# Side-chain recognition between a minibinder and a PaaI family thioesterase

The target, a PaaI family thioesterase from Lolliginicoccus: MPPIDTDQPRTRSIINAFIQQSIPAVPRLGIEVVELREGRAVSALPLEGNANHFGAMYAGSLFCAGELLAGVLVAPSFDFAAYYPTVKHLAIDYLRPARTDVLATAELDTTTLERMRADVTAQGRASWQLDVEITDTSGEIVATMSGECQVRSWT

The starting design, an 86-residue minibinder: SKMKKALKKLFKEIMMILFEVSLELQRGNETKDEYKDMKKMLEEILKMVEKILSMDDLDEEVRKLYQQAAEYIREFIEEIEELLKQ

This is the structural model for those sequences.
């Protein structure tokens, strides 16, 4: 059967509860996972409480909203009892001021997920590329992120 | 406190188990025997959660976390019971 292609609110609620207890910075910044399915994750970051002295989104908060997706994006595909995510490198480009709430979006296609499953089976780890788009409420891209991530078996 | 830290660590472990249960129910590929095993596991976790909630000195933040866990677990058990009737 094909993977589930629809978001599930209860699944999101459970992982948000896990994140809020595991990474206290997340609830302090108001970051929340708002979409989660195999190969796609979206986090939301509110402007309220995260504005800089010019009224634009604080750059550190933008980074946090996107960085969270390094683990969240692979969670539906790799059971964390057997595997753990790591970030080796992650860079952000700030393209324009964000003056609204924002969404950070990351995706992985099925081909990449299949390759990652083969790699963890063969080598105990898989490297993958994280690409994040951060958009304001008008849909304009205000920042992008690019990084190298891994999923590793606990052994 | 040491108790609060231990209970929060256990809560995180429970949430990851429930996350996996939610994915398995969403995919719908389990056999009746697998659903029965899943239900039994959830009933055991629920007993542990209810025991924690019965503690006299339970921190209020921890109480709220475990109340949330109990709600998820009860919902999953009910959902599995419906699936087993089919």
């Amino acid at each position: 059967m094909p993977p589930i292609d629809t978001d599930q609110p209860r699944t999101r609620s459970i992982i948000n509860a896990f994140i809020q207890q595991s990474i206290p910075a997340v609830p302090r910044l108001g970051i929340e996972v708002v979409e989660l399915r195999e190969g796609r994750a979206v986090s939301a970051l509110p402007l309220e409480g995260n504005a800089n002295h010019f009224g634009a989104m604080y750059a550190g908060s933008l980074f946090c909203a996107g960085e969270l997706l390094a683990g969240v994006l692979v969670a539906p595909s790799f059971d964390f009892a057997a595997y753990y995510p790591t970030v080796k490198h992650l860079a952000i480009d700030y393209l324009r001021p964000a003056r609204t709430d924002v969404l950070a979006t990351a995706e992985l296609d099925t081909t990449t997920l299949e390759r990652m499953r083969a790699d963890v089976t063969a080598q105990g780890r898989a490297s993958w590329q994280l690409d994040v788009e951060i958009t304001d409420t008008s849909g304009e891209i205000v920042a992008t992120m690019s990084g190298e991530c891994q999923v590793r078996s606990w052994t | 406190s040491k108790m609060k830290k231990a209970l929060k660590k256990l809560f995180k472990e429970i949430m990851m188990i429930l996350f996996e249960v939610s994915l398995e129910l969403q995919r719908g590929n389990e056999t009746k025997d697998e659903y029965k095993d899943m239900k039994k596991m959830l009933e055991e976790i629920l007993k542990m959660v209810e025991k924690i909630l019965s503690m006299d000195d339970l921190d209020e933040e921890v109480r709220k976390l475990y109340q949330q866990a109990a709600e998820y677990i009860r919902e999953f058990i009910e959902e599995i019971e419906e699936l087993l009737k089919q």

The site on the target comprised a helical stretch from Arg10 to Ser22, the flexible-looking N-terminal segment before it, Leu36 on a strand, and a patch from Ala75 to Ala81. The binder faced it with helices 1 and 3. All structures and changes in binding described here were computed, not measured. Mutations always refer to the binder, and each round started from the running best, initially the starting design.

## Round 1: Leu25→Gln and Glu79→Gln

Against the target, Leu25→Gln with Glu79→Gln made for a worse predicted binder. Gln25 on helix 1 gained a hydrogen bond to the target's Arg10, but on helix 3 the salt bridge from Glu79 to that arginine became a neutral hydrogen bond. The lost charge pairing may have outweighed the gain.

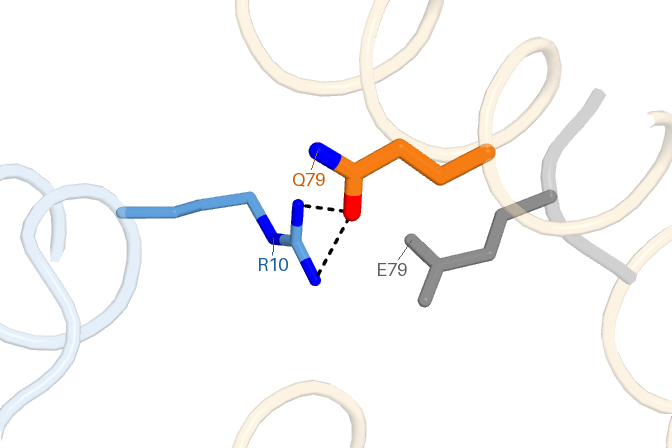
Glu79→Gln beside the target's Arg10, with the old side chain gray, the new one orange and target residues blue. Here and below, any dashes link polar atoms that lie close in one sampled model; the description keeps to bonds found in a majority of the models.

## Round 2: Leu18→Arg and Glu20→Arg

The complex bearing Leu18→Arg and Glu20→Arg was predicted to be far looser than with the running best. Leu18 had rested against the target's Ile14, and Glu20 near the like-charged Asp79. The variant could not be placed reliably, though a charge beside greasy Ile14 was a plausible liability.

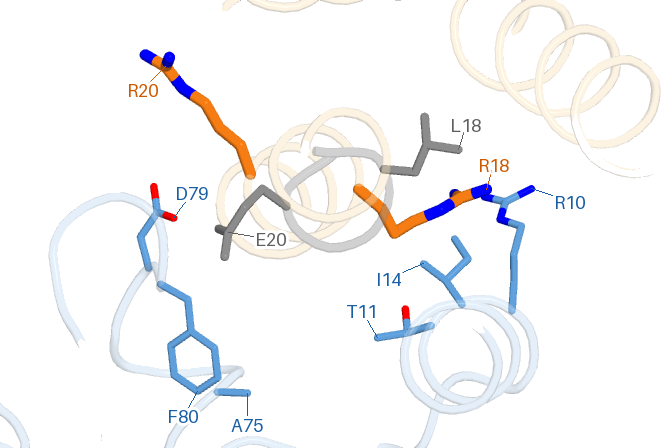
Leu18→Arg and Glu20→Arg, laid onto the earlier pose, near the target's Arg10, Ile14 and Asp79.

## Round 3: Phe19→Met and Phe76→Asp

Relative to the running best, Phe19→Met with Phe76→Asp greatly weakened the predicted association. Phe19 had filled a largely nonpolar pocket formed by the target's Thr11, Ile15, Leu36, Ala75 and Pro76, while the binder's Phe76 covered Arg10 and Ile14. With both rings gone, no dependable binding arrangement emerged.

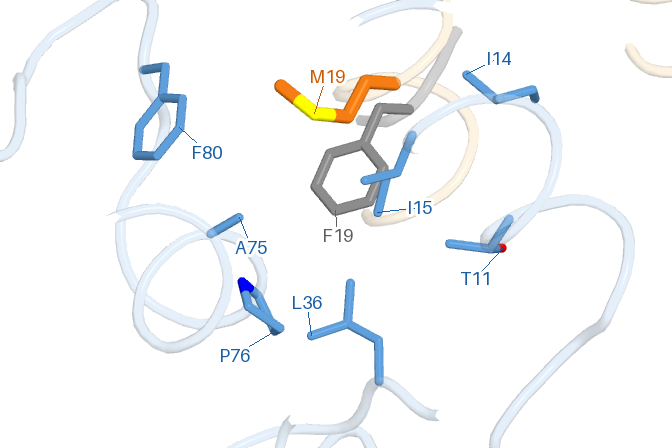
Phe19→Met among the target's Thr11, Ile15, Leu36, Ala75 and Pro76.

## Round 4: Lys12→Phe and Gln26→Tyr

With Lys12→Phe and Gln26→Tyr in place, predicted binding fell sharply. Phe12 kept lysine's contacts with the target's Phe18 and Ser22 but lost Gln21. Tyr26 traded a hydrogen bond to the Thr6 backbone for one to Asp5. Helix 1 also lost packing against Ile14 and Ala17, suggesting that the bulkier residues disturbed its seating.

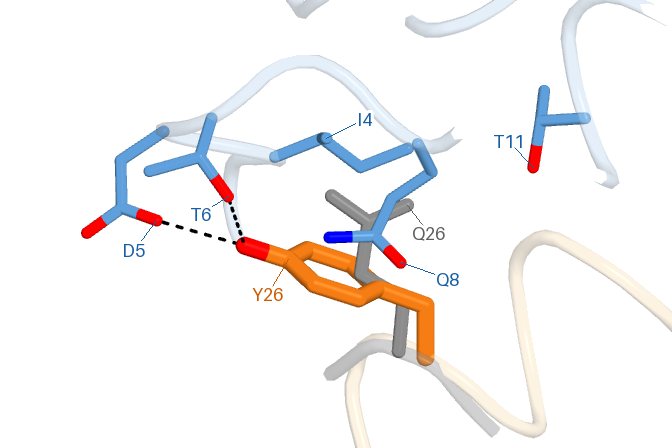
Gln26→Tyr beside the target's Ile4, Asp5, Thr6 and Gln8.

## Round 5: Gln26→Thr and Arg27→Tyr

Introducing Gln26→Thr and Arg27→Tyr was expected to weaken binding. The shorter Thr26 still met the target's Gln8 but no longer reached Ile4 or the Thr6 backbone. Tyr27 bonded to the backbone of Ile4 and Asp5, giving up arginine's hydrogen bond to the Pro76 backbone. The new bonds apparently did not compensate.

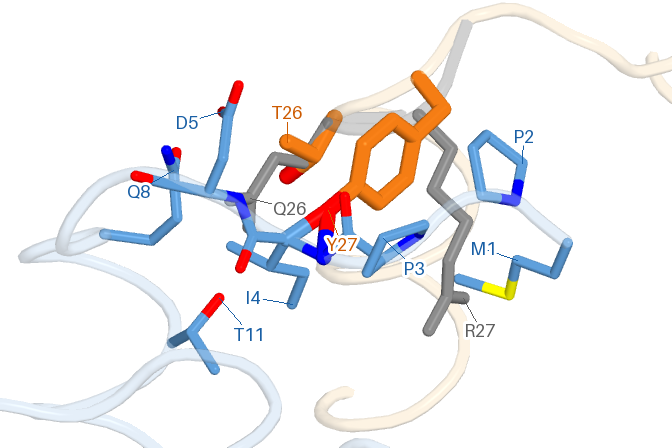
Gln26→Thr and Arg27→Tyr near the target's Ile4, Asp5 and Gln8.

## Round 6: Ser22→Gly and Arg27→Leu

With Ser22→Gly and Arg27→Leu, computed binding came out weaker than for the running best. Glycine removed the hydroxyl that had bonded to the target's Thr11, and it tends to destabilize helices. Leu27 touched only Met1, lacking the polar tip that had reached the Pro76 backbone.

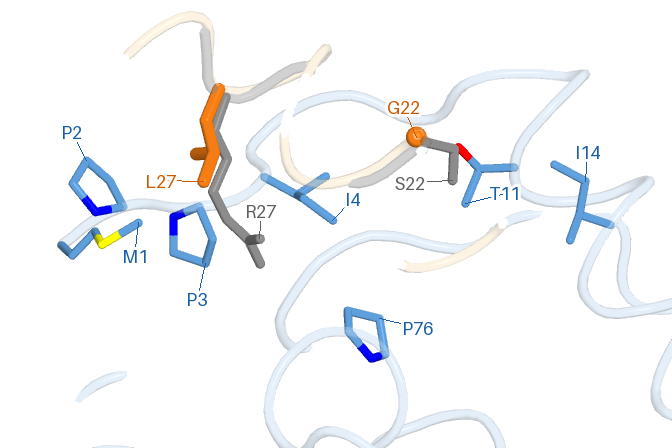
Ser22→Gly and Arg27→Leu with the target's Met1, Ile4, Thr11 and Pro76.

## Round 7: Met15→Ile and Tyr72→Met

Met15→Ile with Tyr72→Met made for a much worse binder in the model. The binder's Ile15 retained methionine's contacts with the target's Ile14, Ala17 and Phe18. On helix 3, Met72 kept only Ile14, losing tyrosine's packing on Arg10 and Ser13 and its hydrogen bond to Ser13. That loss was the more visible explanation, although branching at position 15 might also have mattered.

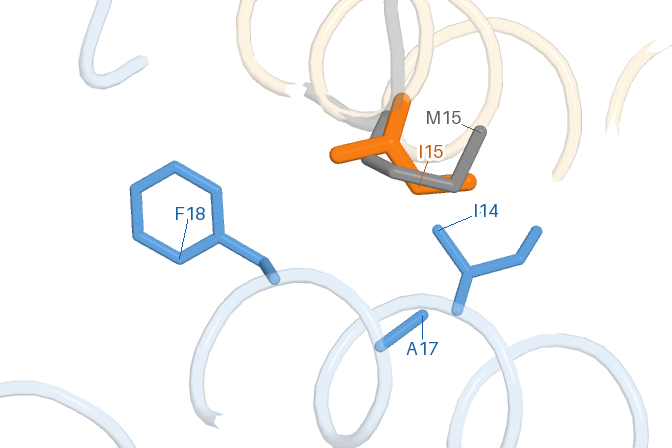
Met15→Ile against the target's Ile14, Ala17 and Phe18.

## Round 8: Lys8→Arg and Phe19→Val

The complex carrying Lys8→Arg and Phe19→Val was likely far looser than with the running best. Arg8 turned a glancing contact with the target's Gln21 into a hydrogen bond. Val19, however, met only Ile14 and Ile15, and was probably too short to fill the pocket out to Leu36, Ala75 and Pro76.

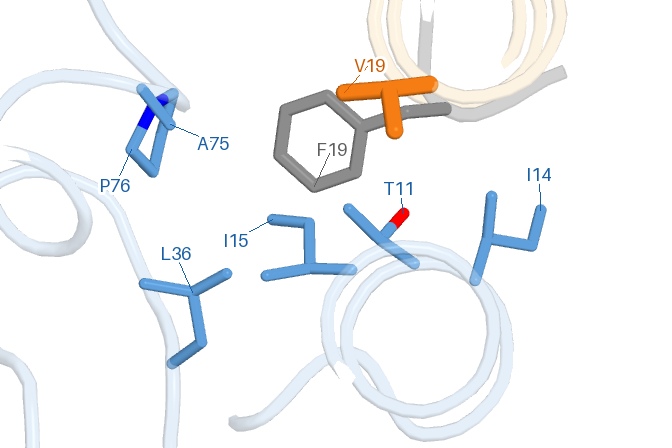
Phe19→Val with the target's Ile14, Ile15, Leu36, Ala75 and Pro76.

## Round 9: Lys12→Arg and Phe76→Gln

Lys12→Arg with Phe76→Gln did not appreciably alter the predicted association. Arg12, long and cationic like lysine, lay against the same target residues, Phe18, Gln21 and Ser22. Gln76 kept Arg10 but released Ile14, so a ring at this helix 3 position appeared dispensable in this pairing. The mutations were not retained.

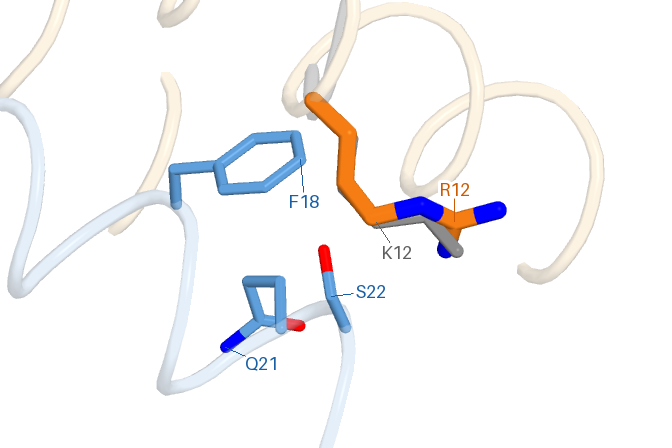
Lys12→Arg beside the target's Phe18, Gln21 and Ser22.

## Round 10: Gln26→Glu and Leu65→Asn

With Gln26→Glu and Leu65→Asn in place, modelled binding fell. Glu26 lost the target's Ile4 and the hydrogen bond to the Thr6 backbone, perhaps because a carboxylate cannot donate one as an amide can. On helix 3, Asn65 only grazed Gln21, against which leucine had packed.

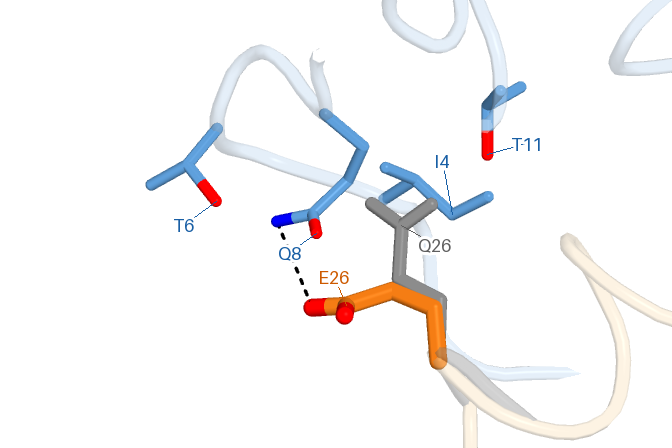
Gln26→Glu near the target's Ile4, Thr6 and Gln8.

## Round 11: Phe19→Met and Tyr72→Ser

Introducing Phe19→Met and Tyr72→Ser was predicted to weaken binding severely. The model found no convincing placement, so the new contacts were unknown. Flexible methionine may have been a poor substitute for a flat ring in the pocket, and serine offered little of tyrosine's reach across the target's Arg10, Ser13 and Ile14.

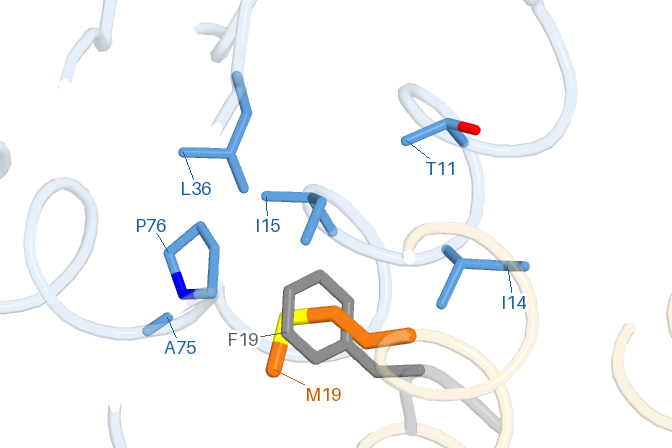
Phe19→Met at the target's Thr11, Ile15, Leu36 and Pro76.

## Round 12: Arg27→Tyr and Gln68→His

With Arg27→Tyr and Gln68→His, computed binding came out much weaker than for the running best. Tyr27 stayed on the target's Ile4 and bonded to Thr6, but again lost the Pro76 backbone. His68 dropped a marginal contact with Ala17. These modest changes did not readily explain so large a decline.

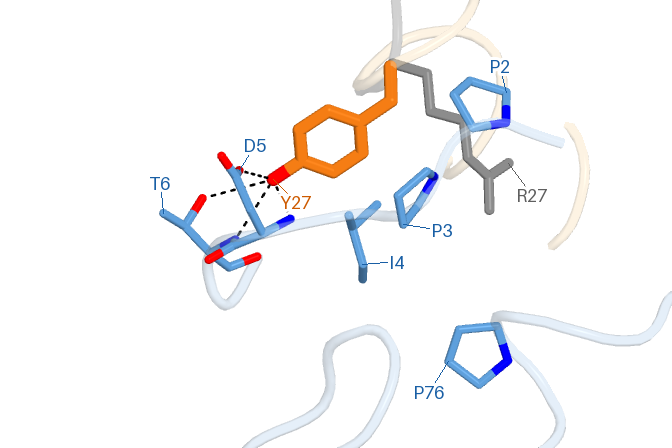
Arg27→Tyr with the target's Ile4, Thr6 and Pro76.

## Round 13: Lys12→Pro and Phe19→Val

Against the target, Lys12→Pro with Phe19→Val made for a far worse predicted binder. Pro12 lost the target's Ser22 and may have strained helix 1. As in round 8, Val19 reached only Ile14 and Ile15, and the binder's Gln26 lost its bond to the Thr6 backbone. The repetition pointed to an underfilled pocket.

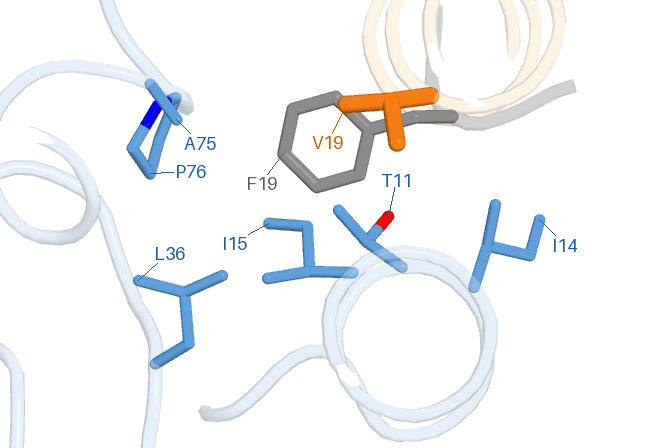
Phe19→Val near the target's Ile14, Ile15, Leu36 and Ala75.

## Round 14: Leu25→Gln and Glu61→Arg

The complex bearing Leu25→Gln and Glu61→Arg was likely looser than with the running best. Gln25 again bonded to the target's Arg10, while Arg61 lost a faint contact with Gln21. Helix 1 gained a few contacts, but the binder's Tyr72 came off Arg10 and its Phe76 off Ile14. Since Glu79 was unchanged here, Gln25 itself may have contributed to both this setback and that of round 1.

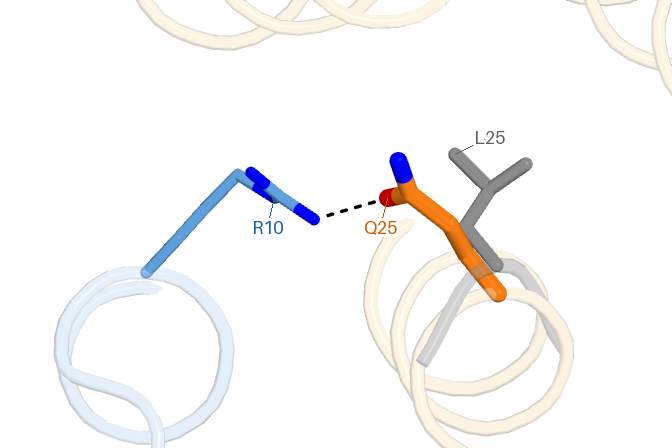
Leu25→Gln beside the target's Arg10.

## Round 15: Met15→Leu and Met16→Ile

Relative to the running best, Met15→Leu with Met16→Ile strengthened the predicted association. Leu15 preserved the contacts with the target's Ile14, Ala17 and Phe18, while Ile16 kept Phe18 and exchanged Phe80 for Ala81. The binder's Tyr72 gained a bond to the Ser13 backbone, although Phe11 and Leu18 each lost a contact. Less flexible hydrophobic side chains may have cost less to order on binding, but neither mutation was tested alone. Both were carried forward in the new running best.

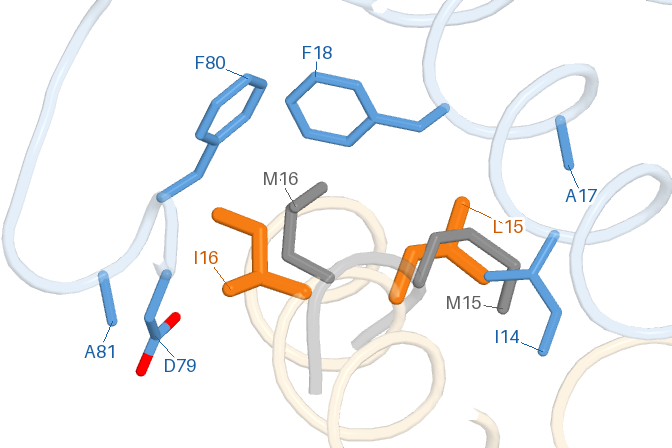
Met15→Leu and Met16→Ile with the target's Ile14, Ala17, Phe18, Phe80 and Ala81.

## Round 16: Leu15→Tyr and Arg27→Asn

With Leu15→Tyr and Arg27→Asn in place, predicted binding fell steeply. Tyr15 lost the target's Phe18, and the short Asn27 kept Ile4 but not Met1 or the Pro76 backbone. The binder's Tyr72 also lost both hydrogen bonds to Ser13, suggesting that the larger ring at position 15 may have displaced its neighbours.

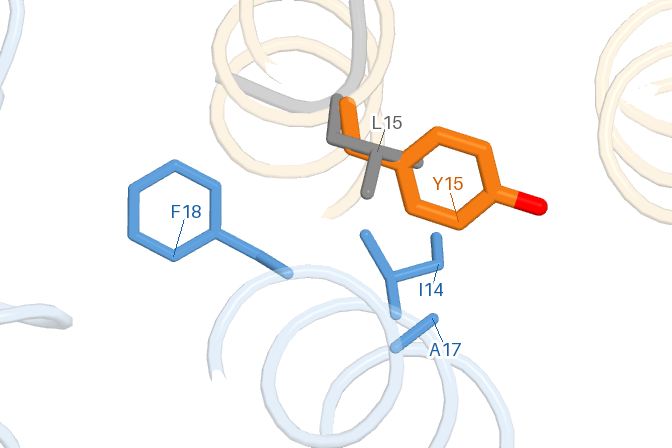
Leu15→Tyr against the target's Ile14, Ala17 and Phe18.

## Round 17: Glu20→Asn and Ser22→Gln

Introducing Glu20→Asn and Ser22→Gln was expected to improve binding. Asn20 replaced a like-charge encounter with the target's Asp79 by a hydrogen bond. Gln22 gave up serine's bond to Thr11, but bonded to Arg10 and packed against both. The binder's Gln26 now bonded to Thr11, and Phe19 gained contact with Pro76. Relieved repulsion and longer reach could each have helped, and both mutations joined the running best.

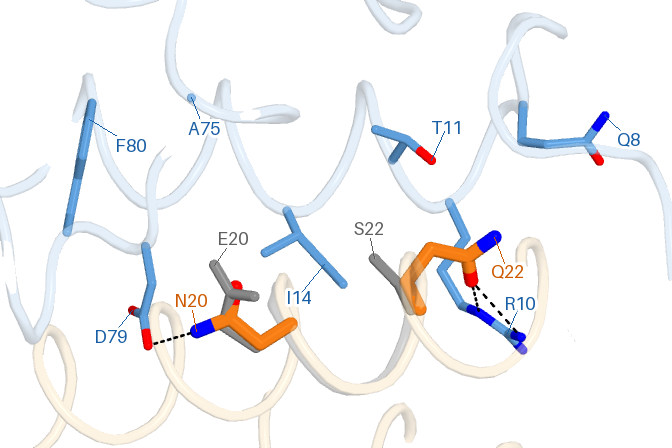
Glu20→Asn and Ser22→Gln with the target's Arg10, Thr11 and Asp79.

## Round 18: Asn20→Arg and Glu24→Asp

With Asn20→Arg and Glu24→Asp, computed binding came out about equal to the running best, which was kept. Arg20 lay against the target's Asp79 and bonded to the backbone of Ala75 and Pro76, replacing asparagine's bond to Asp79. Position 24 made no lasting contact with either residue in place. This tolerance of Arg20, albeit in a changed background, suggested that Leu18→Arg had been the greater problem in round 2.

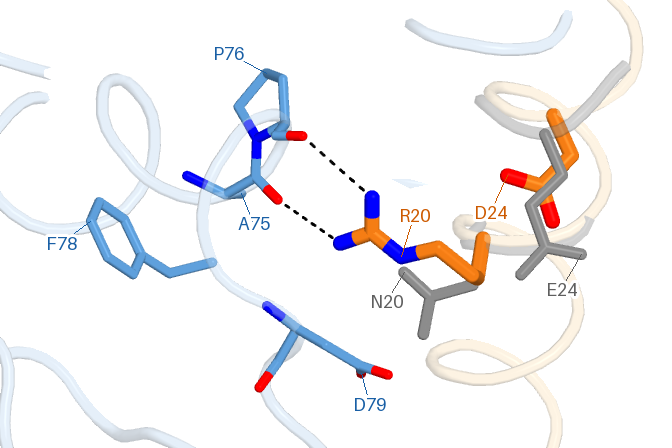
Asn20→Arg and Glu24→Asp near the target's Ala75, Pro76 and Asp79.

## The resulting design

The best design came from round 17 and carried Met15→Leu, Met16→Ile, Glu20→Asn and Ser22→Gln. It was predicted to bind better than the starting design, with a confidently modelled interface.

Its sequence: SKMKKALKKLFKEILIILFNVQLELQRGNETKDEYKDMKKMLEEILKMVEKILSMDDLDEEVRKLYQQAAEYIREFIEEIEELLKQ

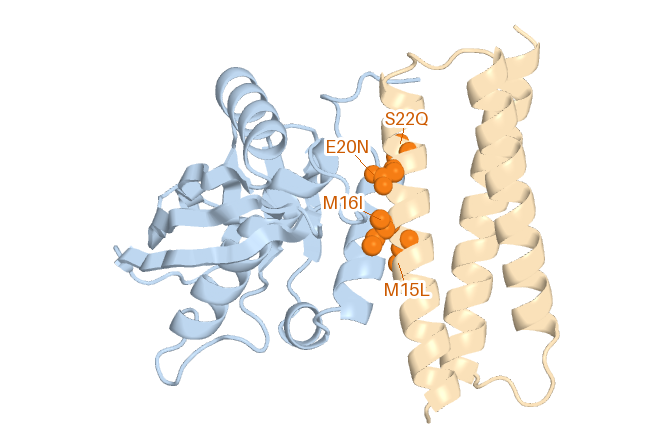
The whole complex, with the target pale blue, the binder pale orange and side chains that differ from the start as orange spheres.

## What the target wanted from a binder

Since mutations came in pairs, each preference remained an inference. The predictions favored a hydrophobic centre on helix 1, with Phe19 in the pocket by the target's Ile15, Leu36, Ala75 and Pro76, and Leu15 and Ile16 around its Phe18. On helix 3 they favored Tyr72 along the target's Ser13 and Ile14, with acidic residues at positions 75 and 79 pairing with its Arg10.

Around this centre, they favored long polar side chains on the binder: Lys or Arg at position 12, Gln22 reaching the target's Arg10, Gln26 bonding to its N-terminal backbone, and Arg27 bonding to its Pro76 backbone. Opposite the target's Asp79, Asn or Arg at position 20 appeared preferable to an acid.

The predictions disfavored variants that replaced the rings at binder positions 19 and 72, changed Gln26 or Arg27, or introduced Pro12, Tyr15, Arg18, Gly22 or Gln25. New hydrogen bonds did not rescue predicted binding when established packing was lost.